Interviewer: The nanobody covers a surface made mostly of strands, with a few loop residues, on a DUF4402 domain-containing protein from Polaribacter.

The target sequence is: MIVGFTFPIIAQSGSTVNATTANASLLVAMSLSEIAPLNFGSSLLSNTSGGTVILPSNSTTRGYTGGVVNSAATPAPAVAAYSVSGTGLETYVLVLPAITTVSHTSVYSGVNTMNITAMTARFNGAVADSKTSTLTSEGKDSFTLGGTLNVQENQIGGQYSGTFQVSVDYN

The starting nanobody is: DVQLVESGGGLVQPGGSLRLSCAASESTLSDDDIAWYRQGPGEQRELVAVIFDIGTLLYADSVKGRFTISRDNAKNMVYLLMSNLRPEDTAVYYCNRGSNGPWGQGTQVTVSS

Computed backbone of the complex, before any changes:
Amino acid sequence: MIVGFTFPIIAQSGSTVNATTANASLLVAMSLSEIAPLNFGSSLLSNTSGGTVILPSNSTTRGYTGGVVNSAATPAPAVAAYSVSGTGLETYVLVLPAITTVSHTSVYSGVNTMNITAMTARFNGAVADSKTSTLTSEGKDSFTLGGTLNVQENQIGGQYSGTFQVSVDYN
Amino acid sequence: DVQLVESGGGLVQPGGSLRLSCAASESTLSDDDIAWYRQGPGEQRELVAVIFDIGTLLYADSVKGRFTISRDNAKNMVYLLMSNLRPEDTAVYYCNRGSNGPWGQGTQVTVSS
């Protein structure tokens, strides 16, 4: 007969964490819609030296350098415009190409291309250009784009076109 | 029916006014960005005006001060009020949720004396 020892086993058999955090994050896929393309409009070559046409992100008042000056001829300048949707109150980044090439629509040799550089964006309600923004509580935003058209020495006159990619992603 | 229906076009004298309407039969417009575009004879379709869901408005330079885009959520309509019309405003006008299709038939506006 064994007498003398009892151990309280129940109080020592386990261990508990009273509160363990569980986290999840769900994001709705972003959607990007083009409302209007980028158009630098008509400009006048005042000489053969080349220059720049600067279209602000949120204005059709163009800036100029060098041998390129304003023209009132059609087409008129227009900023590119986009609509964004996603998860409300989330921040996102806008990715733009560093260089976009536009080509003469009918002349296939000579000085028949130009580069668009220094693309800028203005988000709705912003007081300055940025490449980041925050969706409204309804998961919406809009932005407009401008840039700099680089006109080469002896640039061939006429119509130019090209394409570029615009991407948005959550931070 | 995913495309929008345009109406309200017609023949008008220079300096006149028209109001175009954009309607949807199976969806609400109140949560959408709605834009008006136009295409003149032999021309590419161009943006005229946008009313963004967030309330911001954007106008082409050629129509600023003459055209007004507005939304009436109670009627599920978007309008383009065109004032001081000019011959160069002659075009087929379309409304859409973006610059890609599908497109409706549009509504013809002709400005001629």

How do they meet?

Designer: Every structure and binding outcome here is computed by a predictive model, not measured. Numbering runs sequentially along each chain, with no antibody scheme.

In the binder's CDR1, D33 hydrogen-bonds to target S83, and D31 makes a backbone hydrogen bond with target K140. In CDR2, V50 rests against target I35, F52 against target S142, and I54 against target N124 and K140, while T56 hydrogen-bonds to that same N124. In CDR3, S99 pairs backbone to backbone with target E34. From the framework, Y37 bonds to the backbone of target I35, L47 lies on target A36, and D61 bonds to target T60.

Interviewer: Each mutant builds on the running best, initially this design. True or false: T28V with L58I costs the binder some binding.

Designer: True, binding is predicted to fall. T28 in CDR1 has no stable contact, and L58 in CDR2 only grazes target A81. The mutant cannot be placed reliably on the target, and such marginal contacts do not explain why.

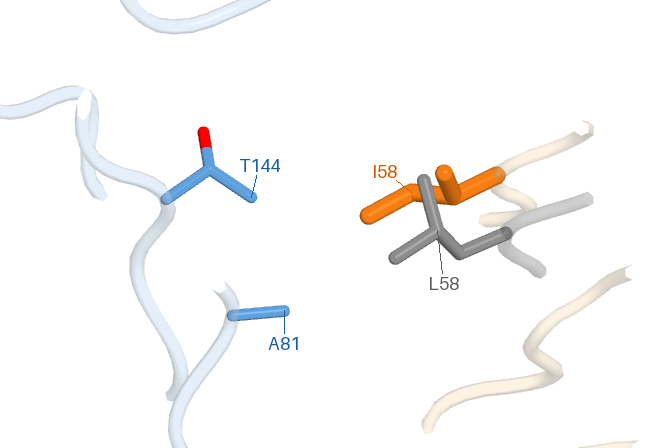
Binder L58I near target A81 and T144, with the old side chain gray, the new one orange and target residues blue. In every panel, a dashed line is a polar contact in that particular model; a bond that most other predictions lack is treated as absent in the text.

Interviewer: Assess whether T56I with R97Q damages binding.

Designer: It does; predicted binding suffers badly. Isoleucine lacks the hydroxyl that T56 offers target N124, and glutamine removes a CDR3 charge lying lightly against target I35. No dependable binding arrangement emerges. The missing hydrogen bond is a plausible cause, but either substitution could contribute.

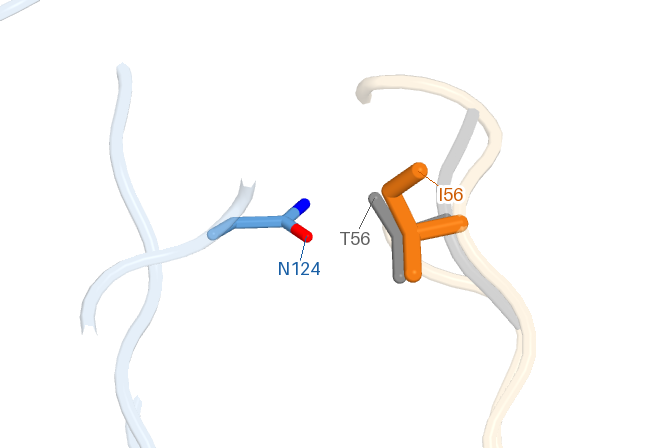
Binder T56I beside target N124.

Interviewer: Does D53S make a better or a worse binder?

Designer: A better one, in the prediction, and it becomes the running best. This CDR2 residue only brushes target K140, as aspartate or as serine, so the contacts do not explain the gain. A smaller, uncharged side chain may suit the loop between binder F52 and I54.

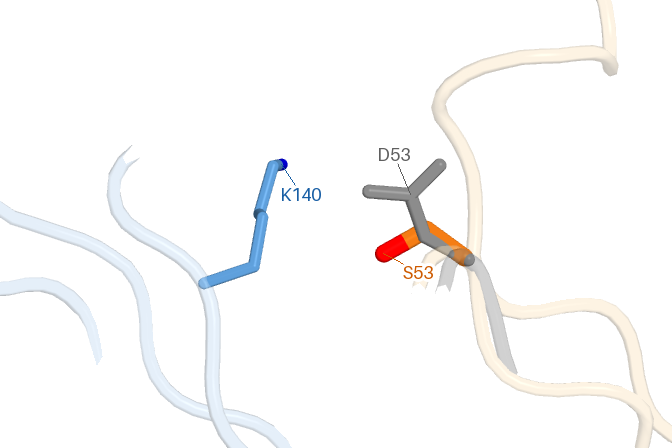
Binder D53S beside target K140.

Interviewer: Does D32Y weaken or strengthen the grip?

Designer: Neither; the modelled grip is essentially unchanged. Neither residue holds a contact from this CDR1 position, so the aromatic ring apparently finds nothing to lie against. D32 stays.

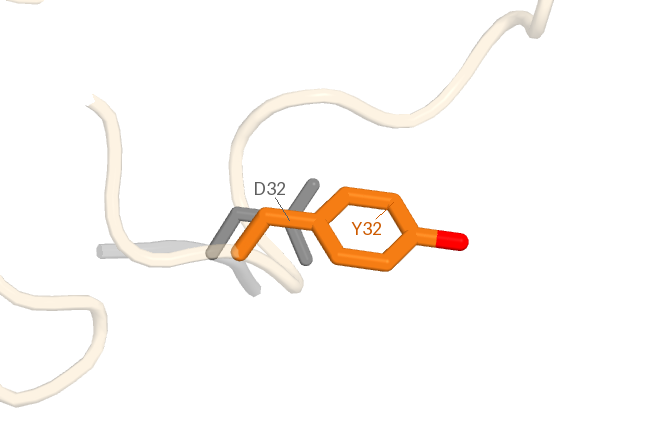
Binder D32Y, with no target residue close enough to draw.

Interviewer: Is S99G an improvement?

Designer: No, a predicted regression. S99 hydrogen-bonds to the backbone of target E34, whereas glycine merely skims target E34 and I35. Binder I54 also loses its packing against target K140. Glycine can form backbone bonds, so I infer that its flexibility loosens the pairing.

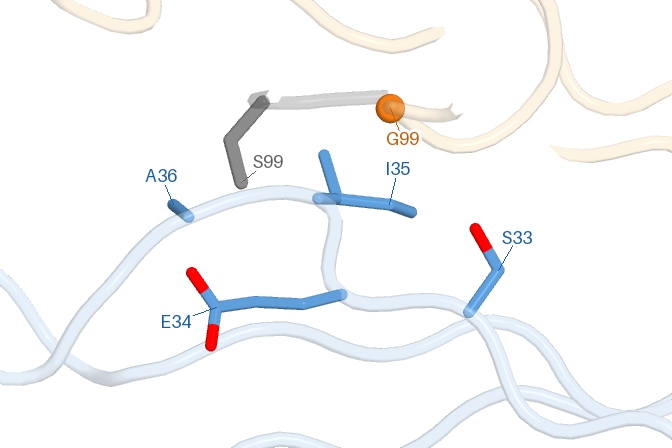
Binder S99G with target S33, E34, I35 and A36.

Interviewer: True or false: D31E with S99I costs some binding.

Designer: False; binding is predicted to hold about level. Position 31 is in slight contact with target K140 before and after. I99 keeps the backbone pairing with target E34 and trades serine's additional hydrogen bond for packing against it, suggesting the hydroxyl is dispensable. The running best stays as it is.

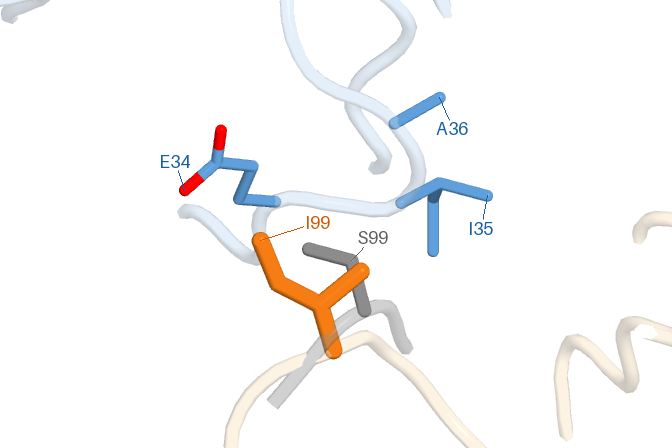
Binder S99I with target E34, I35 and A36.

Interviewer: Assess whether T28V with T56L damages binding.

Designer: It does; computed binding suffers. Position 28 still has no stable contact. L56 rests against target N124 but loses threonine's hydrogen bond to it. As with isoleucine, the likely reading is that this target amide prefers a polar partner, though T28V is not cleared.

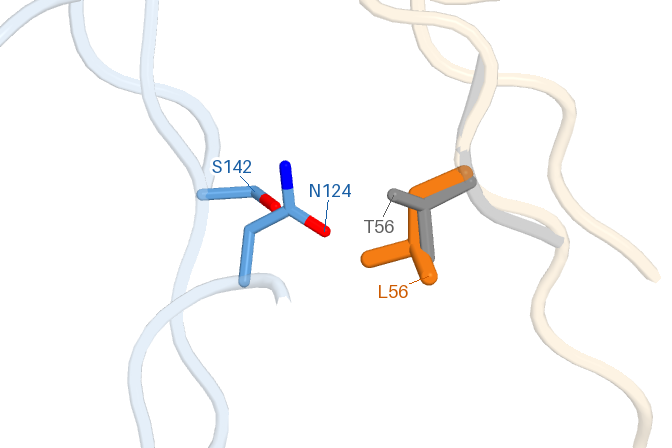
Binder T56L with target N124 and S142.

Interviewer: Does F52L with R97K make a better or a worse binder?

Designer: A far worse one, by prediction, with no trustworthy placement on the target. In the running best, F52 spans target I35 and S142, while R97 only grazes that I35. Leucine may be unable to replace the broad, flat ring, although the lysine could also matter.

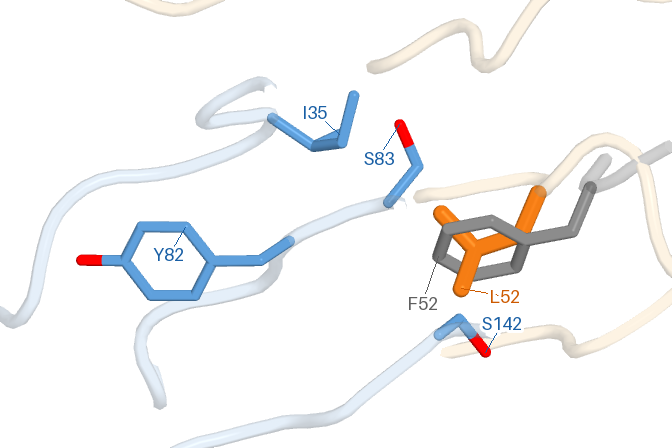
Binder F52L with target I35, Y82, S83 and S142.

Interviewer: Does A35D with I54L weaken or strengthen the grip?

Designer: It greatly weakens the predicted grip, leaving the complex uncertain. Binder A35 in CDR1 lies just within reach of target I35, so aspartate may bring a charge against a hydrophobic side chain. Leucine branches differently from I54 and could spoil the fit against target N124 and K140. The two effects cannot be separated.

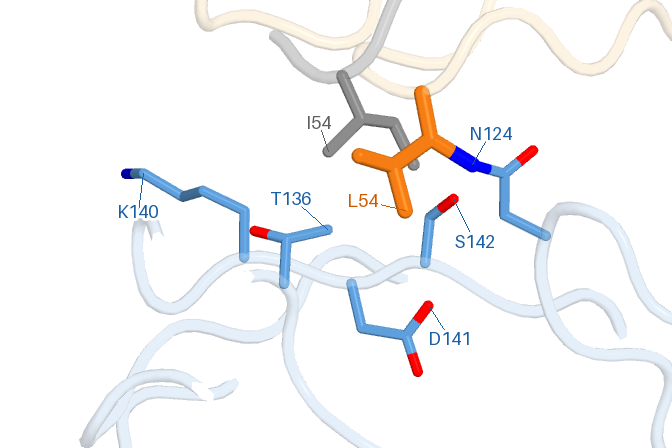
Binder I54L with target N124, T136, K140, D141 and S142.

Interviewer: Is D33T with I54W an improvement?

Designer: No, a large predicted regression, without a reliable complex to inspect. Threonine may not reproduce the hydrogen bond from D33 to target S83, and tryptophan may be too bulky where I54 meets target N124 and K140. Either could account for it.

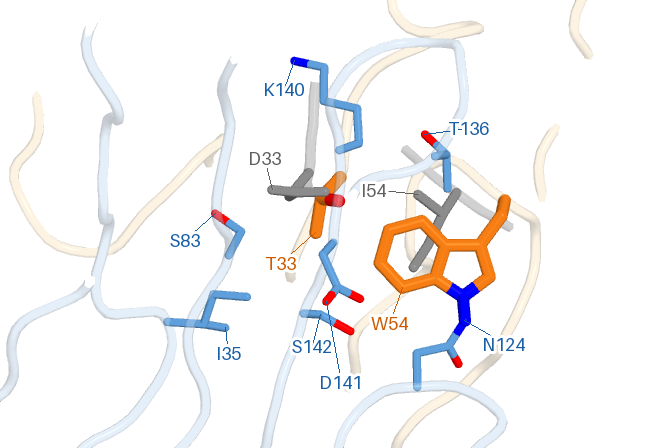
Binder I54W and D33T with target residues including I35, S83, N124 and K140.

Interviewer: True or false: D33Y alone costs some binding.

Designer: True; the expected loss is large, and the binder has no clear placement. This isolates position 33. Its short carboxylate bonds to the hydroxyl of target S83, and a long aromatic side chain probably breaks that bond, crowds the site, or both.

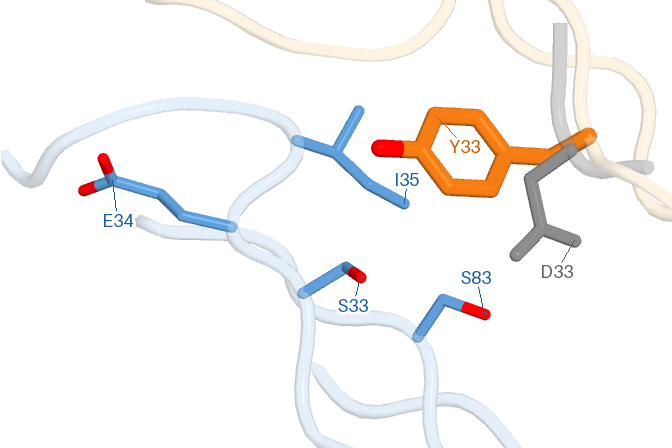
Binder D33Y with target S33, E34, I35 and S83.

Interviewer: Assess whether A35R with S53T damages binding.

Designer: It does, severely, in the prediction, and no convincing complex forms. Binder A35 only brushes target I35, as S53 does target K140. Threonine adds just a methyl group, whereas arginine adds length and charge, so I suspect position 35 more. That also fits the A35D mutant, though both carry a second substitution.

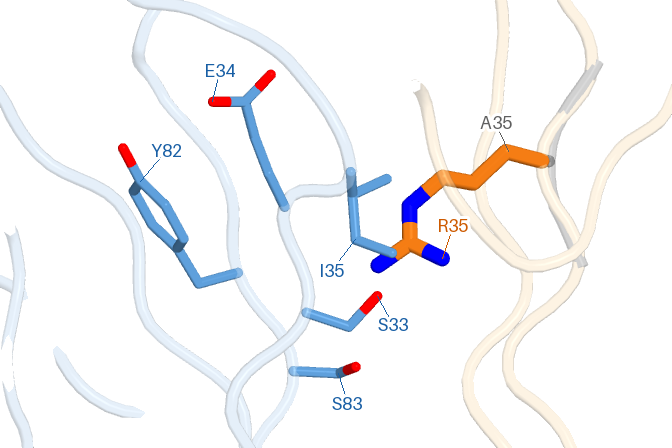
Binder A35R, laid onto the earlier design's pose, with target S33, E34, I35, Y82 and S83.

Interviewer: Does F52N with S99E make a better or a worse binder?

Designer: A far worse one, as modelled, with its position unresolved. Asparagine removes the ring covering target I35 and S142. Glutamate puts a negative charge where S99 pairs with target E34, itself acidic. Lost packing and repulsion are both plausible.

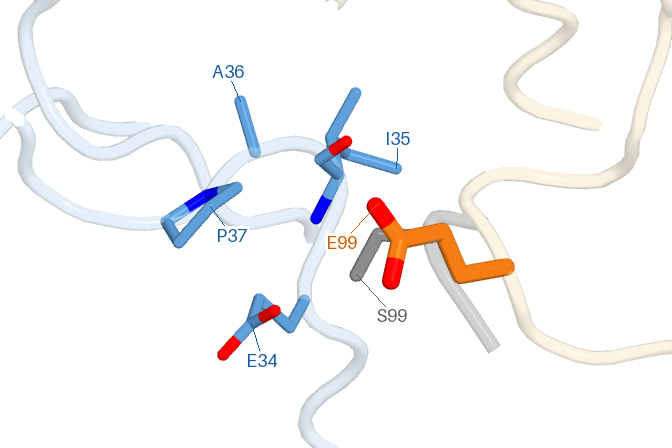
Binder S99E, laid onto the earlier design's pose, with target E34, I35, A36 and P37.

Interviewer: Does D31E with T56N weaken or strengthen the grip?

Designer: It strengthens the predicted grip, and both join D53S in the running best. N56 keeps the hydrogen bond to target N124, packs against it, and adds a bond to target S142. An amide can donate and accept hydrogen bonds, which suits these polar neighbours. E31 still only grazes target K140, so N56 seems the likelier contributor, though it is not tested alone.

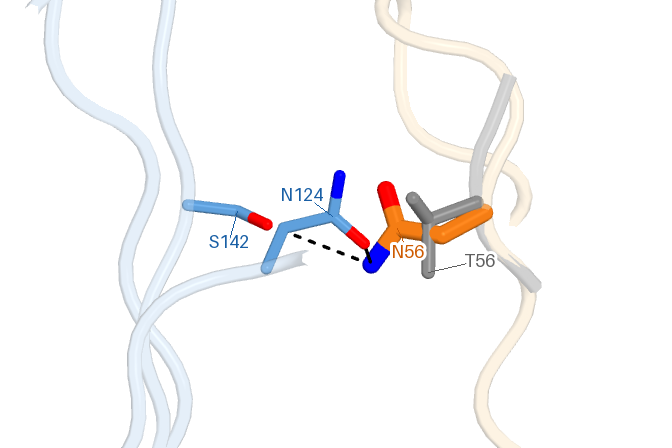
Binder T56N with target N124 and S142.

Interviewer: On this new background, is D32Y an improvement?

Designer: No; predicted binding is neither better nor worse. Position 32 again makes no lasting contact. Binder L47 gains packing against target I35, without evident benefit, and D32 stays.

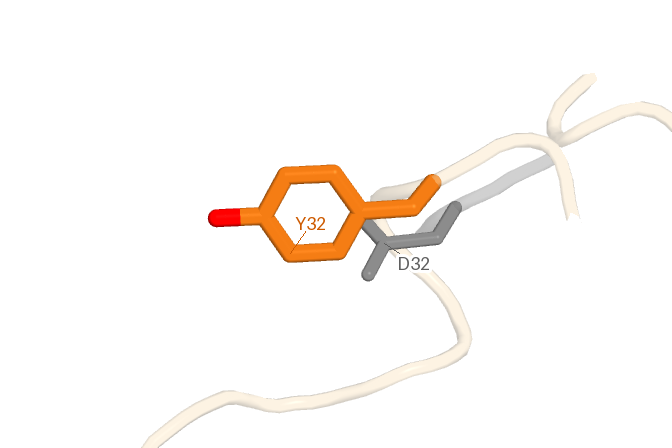
Binder D32Y, with no target residue near enough to show.

Interviewer: True or false: G98N with S99I costs some binding.

Designer: False; it gains predicted binding, and both enter the running best. G98 only skims target E34 and I35, whereas N98 hydrogen-bonds to target S33. I99 gives up serine's additional bonds to target E34 and its packing on target I35, but keeps the backbone pairing and lies against target E34 and P37. Since S99I with D31E is roughly neutral, the gain may come from N98 or depend on the combination.

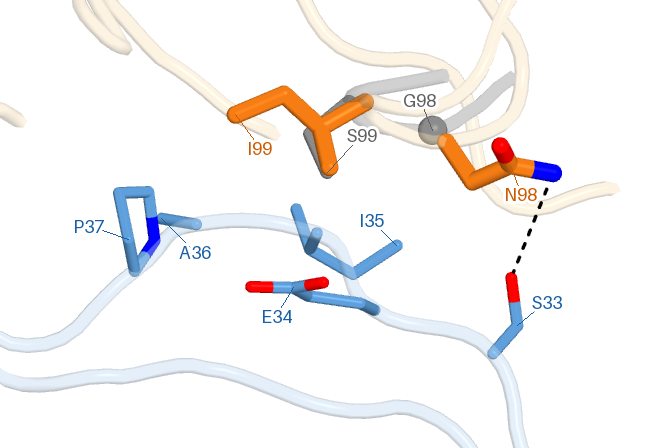
Binder S99I and G98N with target S33, E34, I35, A36 and P37.

Interviewer: Assess whether S53T with N98S damages binding.

Designer: It doesn't; computed binding is stable. T53 brushes target K140 as serine does, and S98 exchanges the bond to target S33 for one to the backbone of target E34. Binder D32 gains a salt bridge with target K140, while I54 loses its packing there. Binder F52 leaves target I35 and S83 and picks up target N124, and L58 settles against target V79. These changes appear to cancel, and the running best is unchanged.

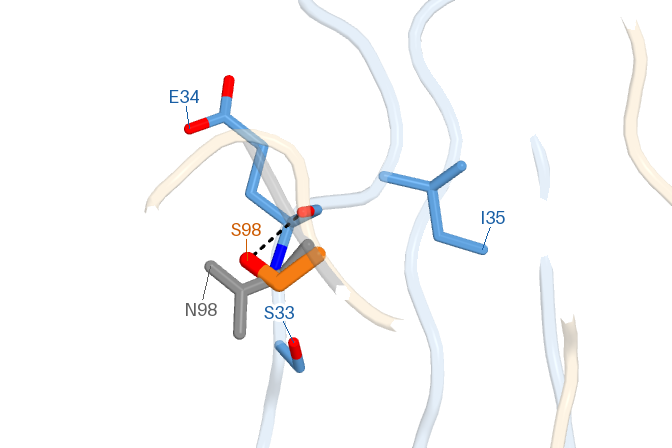
Binder N98S with target S33, E34 and I35.

Interviewer: Does F52L with L58W make a better or a worse binder?

Designer: A far worse one, by prediction, with no dependable placement. F52 covers target I35, S83 and S142, while L58 lightly meets target A81 and T144. Tryptophan may crowd that spot, but losing the ring at 52 again accompanies a large drop, which points toward F52.

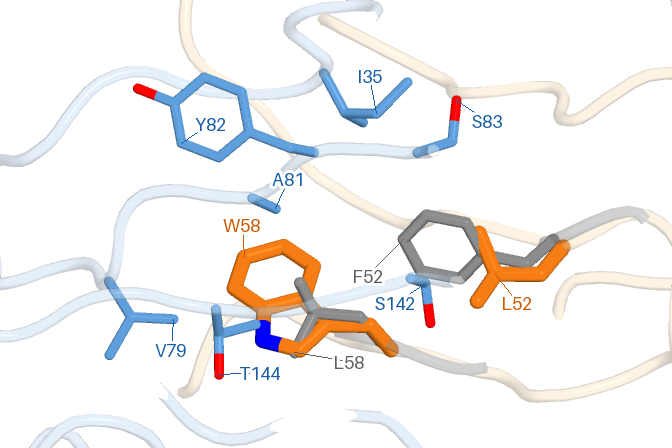
Binder F52L and L58W, laid onto the earlier design's pose, with target residues including I35, A81, S83, S142 and T144.

Interviewer: Which design is best overall?

Designer: The one carrying D31E, D53S, T56N, G98N and S99I. It is predicted to bind far better than the start, with a confidently modelled interface.

Its sequence is: DVQLVESGGGLVQPGGSLRLSCAASESTLSEDDIAWYRQGPGEQRELVAVIFSIGNLLYADSVKGRFTISRDNAKNMVYLLMSNLRPEDTAVYYCNRNINGPWGQGTQVTVSS

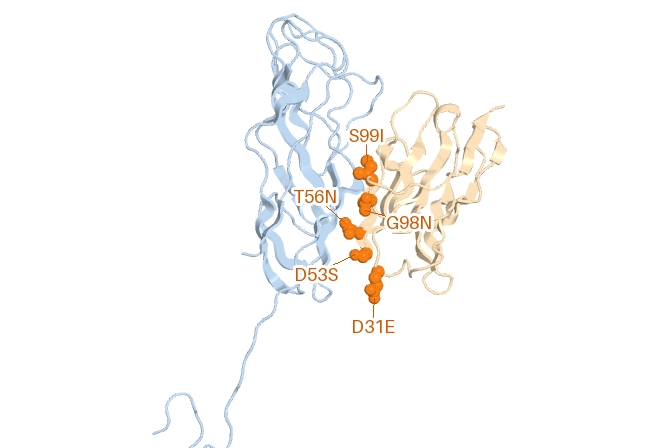
The whole final complex, with the target pale blue, the binder pale orange and side chains that differ from the start as orange spheres.

Interviewer: What does this target want from a binder?

Designer: Along the target's S33 to P37 stretch, the predictions favor backbone pairing from binder position 99, with serine or isoleucine there, and a small hydrogen-bonding residue at 98, asparagine or serine. Across target S83, N124 and S142, they favor aspartate at binder 33, phenylalanine at 52, isoleucine at 54 and a polar residue at 56, especially asparagine. Serine is preferred to aspartate at 53. Binder Y37, L47, V50 and D61 keep their contacts, but no substitution tests them.

The predictions argue against tyrosine at 33 and glycine at 99, and show no benefit from tyrosine at 32. Less certainly, because the evidence comes from paired substitutions, they discourage removing the ring at 52, reshaping 54, making 56 hydrophobic, putting a charge at 35, or setting an acid against target E34.